Client: The target is a polyamine aminopropyltransferase from Clostridia: MSIWYVEEETPGYRLHWKVKKVLYEQQTKYQRLQVLELEDYGRALILDSAIQITEKDEFIYNEMISHIPLLTHPSPKRVLIIGGGDGGAAREVLKHKEVEEVHLVEIDRDVIDAVCKFFPESASVFDNPRLKLFIQDGLEFIKSKKEEYDVIIVDSSDPIGPAVAV

The starting minibinder is: RRRFLGATREALLRAVEAARELASADSDDAYVTLIDDGIRFEFRKYNRGENGRPVLEVRIRFLDPR

Structure prediction before any mutation:
């Protein structure tokens, strides 16, 4: 008996992920939240039917979106992350000793709570004294604040992939 | 399908070079898109920070598989 999670990227393209176990499911104020254990990818966080991270490969995205701007900016002291409630981008940003303060803005507290419960290595970032967490709409947060930061990481776009050309 | 694993180091190096080129641009507001191995990186630089220091904004998108 095999259970598969099917993620529809477009009407003509689907990804199939073999499921070892369903660990958690919740309807938050904003979205359906699921945690699955996948056969070959460890635990996966799923929001509104789209896989956000898997333990096996989340580092690729989170390293790229964090290190590229931080290695390029001449003096990256203050960093803003919009979204990124899984903690991966913040983890990578905090590896930079020059960074003095990281602000993470996530609208859905239940994402943070699920990460703390099911992804404990990722969740350790939320205890870092250089990190300040804001439970707030990212668009509202950033309106007057772009110039307060050296690097802005937008980690909230397109978790479902290319869906528009139907 | 390549999942993010096999080309990450090379993609990172190319993306860093693209971001460095953007950072050295003469304009006060510049933008670059890098497409590499089905991943689209969007970088924007503007000189509006305190003391004229650049603000680097980054977004990553996955391309339409077509």
């Amino acid at each position: 008996m095999s259970i598969w999670y099917v993620e529809e990227e477009t009407p003509g393209y689907r990804l199939h992920w073999k499921v070892k176990k369903v660990l958690y499911e919740q309807q938050t104020k904003y979205q359906r939240l699921q945690v699955l254990e996948l056969e070959d990818y460890g635990r996966a966080l799923i929001l509104d039917s789209a896989i956000q991270i898997t333990e096996k490969d989340e580092f690729i995205y989170n390293e790229m979106i964090s290190h590229i701007p931080l290695l390029t900016h001449p003096s990256p002291k203050r960093v803003l992350i919009i979204g990124g409630g899984d903690g991966g981008a913040a983890r990578e940003v905090l590896k930079h000793k020059e960074v003095e303060e990281v602000h993470l803005v996530e609208i859905d507290r239940d994402v943070i709570d699920a990460v703390c419960k099911f992804f404990p290595e990722s969740a350790s970032v939320f205890d870092n004294p250089r990190l300040k967490l804001f439970i707030q709409d990212g668009l509202e947060f950033i309106k007057s604040k772009k110039e307060e930061y050296d690097v802005i990481i937008v980690d909230s776009s397109d978790p479902i992939g290319p869906a528009v050309a139907v | 399908r390549r999942r993010f694993l096999g080309a990450t180091r090379e993609a990172l190096l190319r993306a860093v070079e693209a971001a460095r080129e953007l950072a050295s641009a003469d304009s006060d507001d510049a933008y670059v898109t890098l497409i590499d191995d089905g991943i689209r990186f969007e970088f924007r630089k503007y000189n509006r920070g305190e003391n004229g220091r650049p603000v680097l904004e980054v977004r990553i998108r996955f391309l339409d598989p077509r």

Consultant: Every structure and effect here is predicted, and no binding measurement is involved.

Client: Take R1Q, R53E and V55A. R1 has no stable partner, R53 salt-bridges target D150, and V55 touches target I152. Would this candidate improve on the start?

Consultant: No, a predicted setback, with no reliable binding pose. Reversing the charge beside target D150 may contribute.

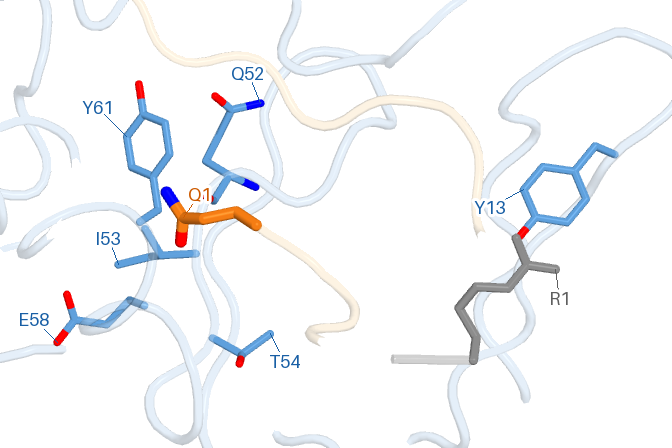
R1Q overlaid on the earlier pose near target Q52 and Y61, with the old side chain gray, the new orange and target residues blue. In every panel, a dashed line is a polar contact in that particular model; the text counts only contacts that most of the models share.

Client: What verdict would you give F4Y, R59N and I60Y? Binder F4 touches target I60, R59 touches target V154, and binder I60 lies against target Y61, M64 and I65.

Consultant: Unfavourable; predicted binding goes down, and placement becomes uncertain. Tyrosine at 60 might crowd that greasy patch, though the mutations cannot be separated.

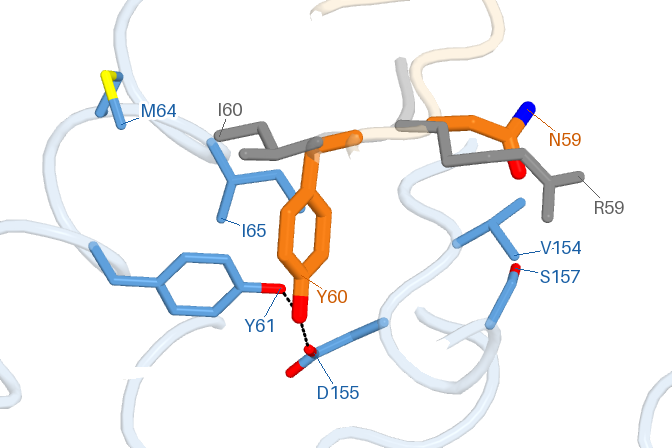
I60Y and R59N with target Y61, M64, I65 and V154.

Client: L12 contacts target M64 and I68, R48 target E147, and P65 target Y13. I suggest L12R, R48P and P65V would impair recognition. True?

Consultant: True, predicted recognition is impaired, and no clear pose emerges. Pressing arginine's charge against a hydrophobic surface is a plausible cause.

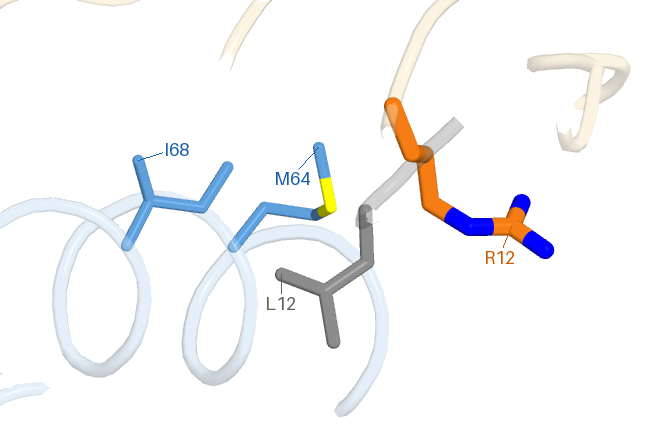
L12R with target M64 and I68.

Client: Is R1N, at that unpartnered first position, likely to harm binding?

Consultant: No, it is predicted to be neutral. The pose shifts and N1 only grazes target Q52 and S157, probably too little to matter. The start remains the incumbent.

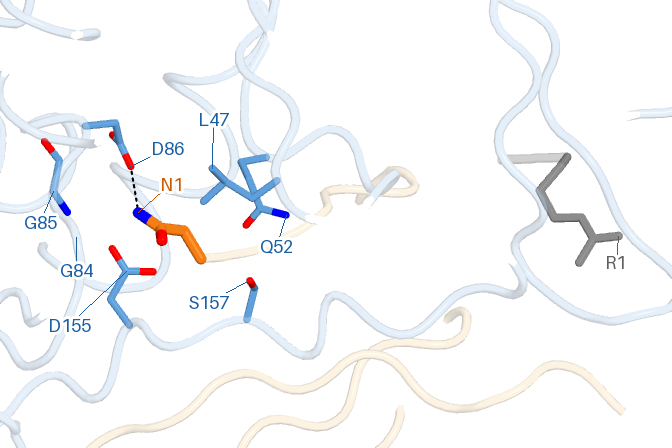
R1N near target Q52 and S157, with the old binder overlaid on the new pose.

Client: Do I39F, P54Q and I60W impair binding? I39 has no regular contact, P54 touches target H73 and P74, and binder I60 covers the patch around target M64.

Consultant: Yes, predicted binding is impaired, with no dependable pose. Tryptophan may be too bulky, or losing proline may loosen the loop.

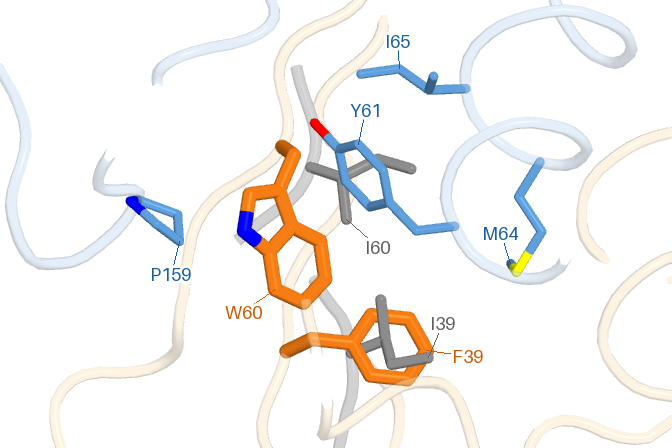
I60W and I39F with target Y61, M64 and I65.

Client: Would I39S, R59E and I60V improve on the incumbent? Again I39 is unpartnered, R59 meets target V154, and binder I60 covers that patch.

Consultant: No, a large predicted setback, and the binder cannot be placed reliably. Smaller residues at 39 and 60 might leave the hydrophobic face underfilled.

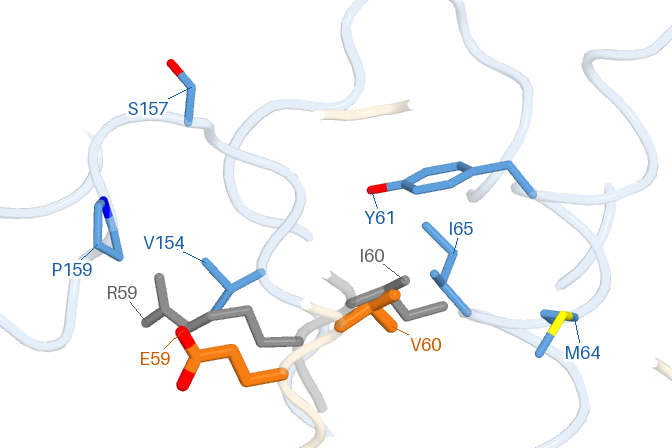
I60V and R59E with target Y61, M64, I65 and V154.

Client: Your verdict on F4Y, R48G and E50R? F4 touches target I60, while R48 contacts target E147 and E50 skims it.

Consultant: Favourable; predicted binding goes up, and this becomes the incumbent. In a shifted pose, Y4 and G48 make only faint contact, but R50 salt-bridges target D150 and lies against target E148 and R78. Trading an acid for a base plausibly suits this mostly acidic stretch, although no mutation is isolated.

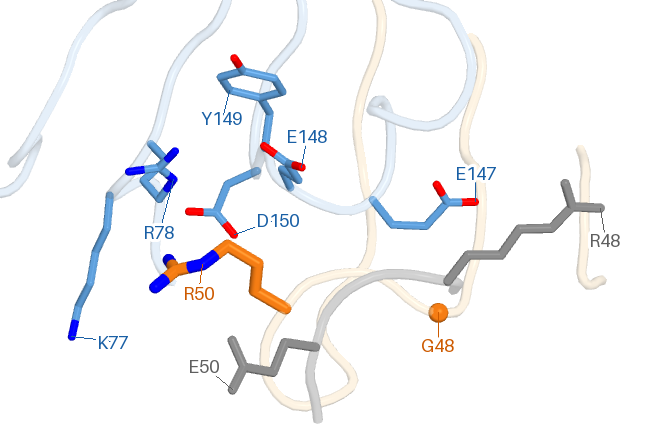
E50R and R48G with target R78, E147, E148 and D150.

Client: I39 now touches target M64, and R44 has no lasting partner. V58, on the third strand, contacts target I65, P69 and I153 and pairs its backbone with target I152 and V154. Is it true that I39W, R44V and V58F would impair recognition?

Consultant: True, according to the prediction. W39 adds target Y61 and V44 stays unpartnered. F58 keeps the pairing but exchanges target I153 for I68. The pose moves and R50 loses its salt bridge, so the larger rings may be displacing the binder.

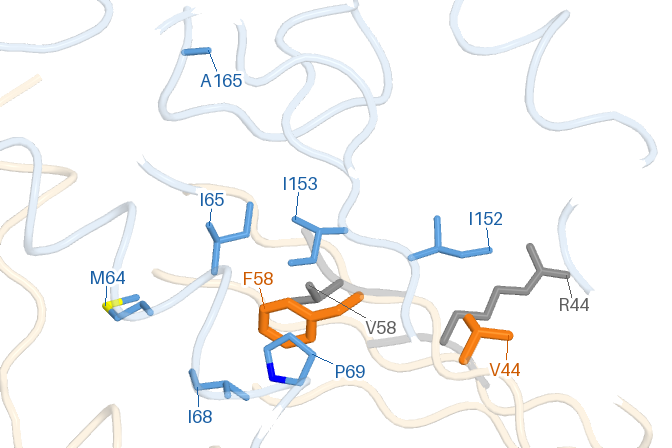
V58F and R44V with target I65, I68, P69 and I153.

Client: Are R50I, L56S and F62M likely to be harmful? R50 bridges to target D150, L56 contacts target P69 and T72 while pairing with the target's strand, and F62 touches target Y61 and M64.

Consultant: Yes, likely very harmful, with no trustworthy predicted pose. Removing a charge pair and hydrophobic packing together may explain it.

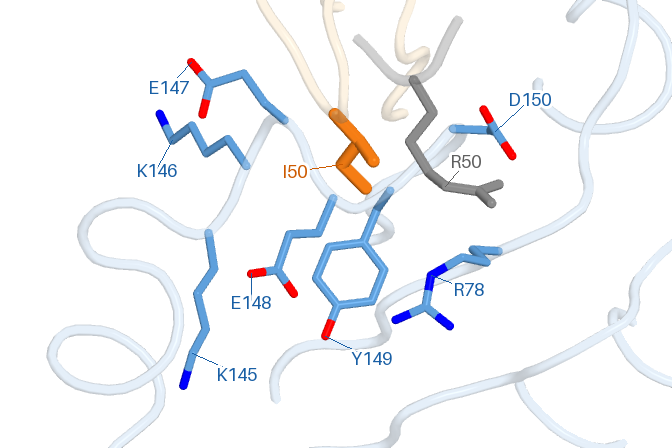
R50I overlaid on the earlier pose near target R78, E148 and D150.

Client: Does L5S impair binding? L5 is a loop residue with no consistent target contact.

Consultant: No; predicted binding is left intact. Serine finds no partner either, which probably explains it. The incumbent stays.

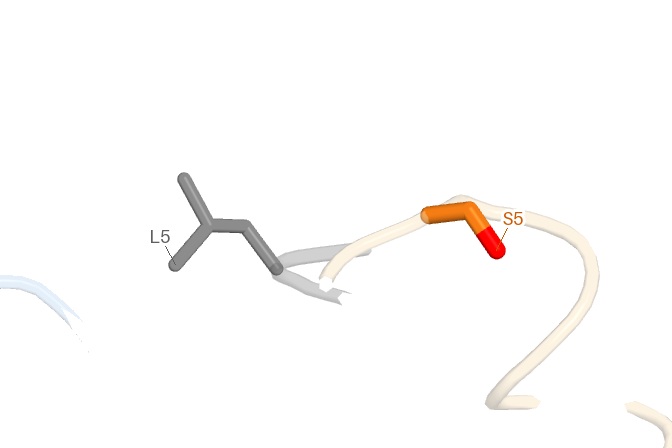
L5S with the old binder overlaid on the new pose and no target residue close enough to draw.

Client: Would Y46R, V58I and I60M improve on the incumbent? Y46 hydrogen-bonds to target K146, V58 contacts target I65, P69 and I153, and binder I60 touches target Y61, M64 and I65.

Consultant: Yes, a predicted improvement, and all three carry forward. R46 has no stable contact. I58 adds target I68 while retaining I153, and M60 keeps the packing and gains a backbone hydrogen bond to target Y61. Modestly larger or more flexible hydrophobic chains may fit here better than rings, though the credit cannot be divided.

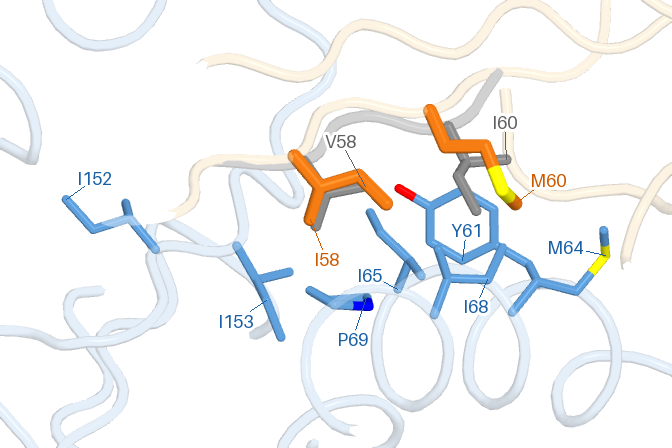
V58I and I60M with target Y61, M64, I65, I68 and I153.

Client: What verdict for R1E, R53T and M60Q? R1 now salt-bridges target E9, R53 bridges to target D150, and M60 covers target Y61, M64 and I65.

Consultant: Unfavourable; predicted binding falls. The pose shifts, both salt bridges vanish, and Q60 touches only target Y61. Glutamine is about methionine's size but polar, so it probably suits the patch less well.

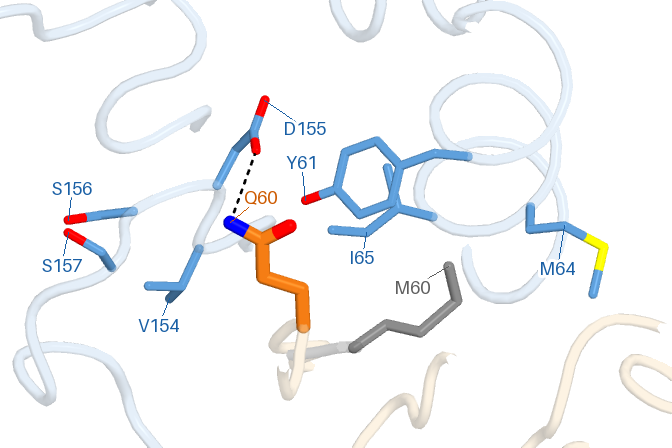
M60Q with target Y61, M64 and I65.

Client: Binder D64 sits in a loop close to target E9, another acid. Would D64R impair recognition?

Consultant: No; predicted recognition improves, giving a new incumbent. R64 salt-bridges target E7 and E9 and touches target L15. This mutation stands alone, so the gain is its own, most likely from turning repulsion into attraction.

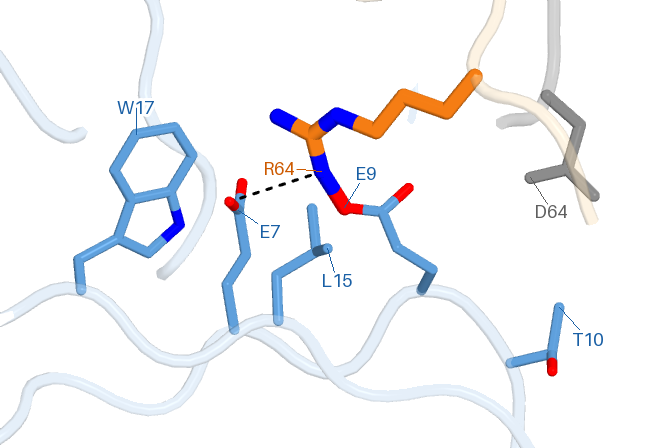
D64R with target E7, E9 and L15.

Client: Is R59F likely to be harmful? R59 rests on target V154.

Consultant: No, likely neutral in the prediction. F59 keeps that contact and adds target P159 and A163. The contacts don't explain why this brings no gain, and the incumbent keeps R59.

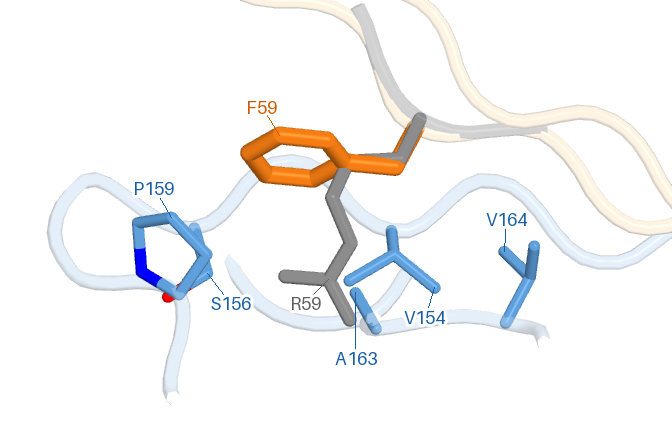
R59F with target V154, P159 and A163.

Client: Do L12F, A23I and F43L impair binding? On the first helix, L12 now touches target M64 and A23 brushes target T72, while F43, on a strand, contacts target P69.

Consultant: No, they improve predicted binding, and this candidate takes over. F12 spreads across target M64, H67, I68 and L71, I23 reaches target T72 and P74, and L43 only grazes target I68. Fuller hydrophobic contact between the helices is the likely reason, though the mutations come as a set.

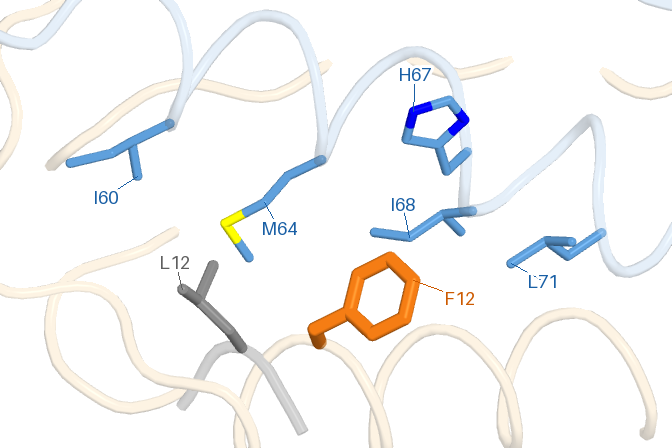
L12F with target M64, H67, I68 and L71.

Client: Would A11I, R53W and E57S improve on the incumbent? A11 skims target M64, R53 contacts target H73 and S75 and salt-bridges target D150, and E57 salt-bridges target K146.

Consultant: No, the prediction is a lateral change. I11 settles against target M64 and W53 against target H73, P74 and S75, while S57 makes little contact. Added packing may offset the lost salt bridges, so the incumbent stays.

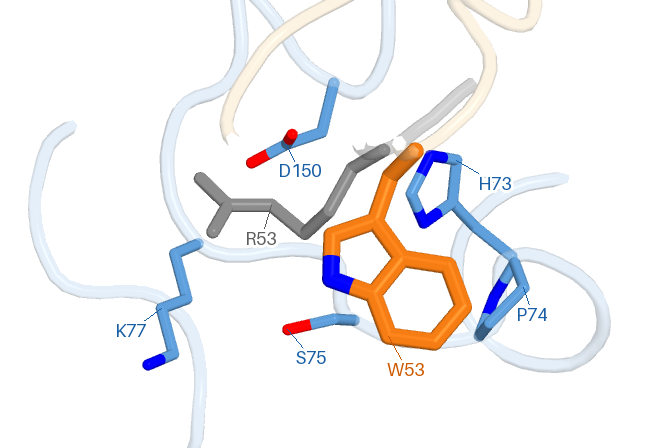
R53W with target H73, P74, S75 and D150.

Client: Which design comes out best overall?

Consultant: The one carrying F4Y, L12F, A23I, F43L, Y46R, R48G, E50R, V58I, I60M and D64R, predicted to bind far better than the start: RRRYLGATREAFLRAVEAARELISADSDDAYVTLIDDGIRFELRKRNGGRNGRPVLEIRMRFLRPR

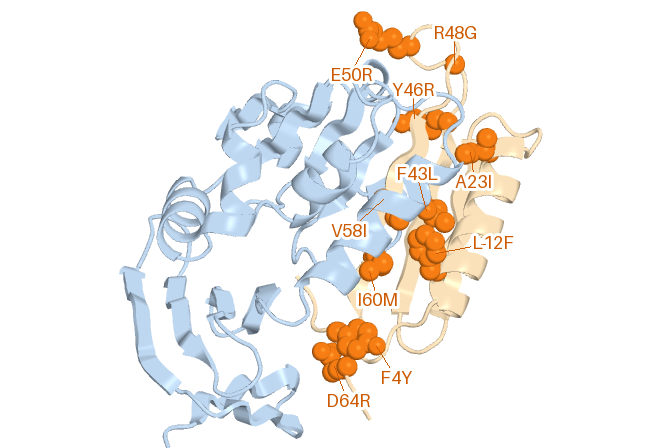
The final complex, with the target pale blue, the binder pale orange and side chains that differ from the start as orange spheres.

Client: So what does this target want from a binder?

Consultant: The predictions favour a strand whose backbone, at binder positions 56 and 58, pairs with target D150, I152 and V154, alongside hydrophobic cover for the target's helical surface from Y61 to T72. The preferred combination has leucine at binder position 56, isoleucine at 58 and methionine at 60, with phenylalanine at 12 and isoleucine at 23 on the helix.

At the edges, they favour arginine facing acidic residues: at binder position 64, near target E9, which is the best isolated evidence, and at 50, near target E148 and D150. Binder position 53 can exchange its salt bridge for aromatic packing, at least alongside other mutations, and positions 1, 5 and 59 each tolerate a substitution.

The predictions argue against an acid at binder position 64, a charge at 12, serine at 56, aromatic rings at 58 or 60, and a smaller or polar side chain at 60. All but the first come from combined mutations, so they are cautions rather than rules.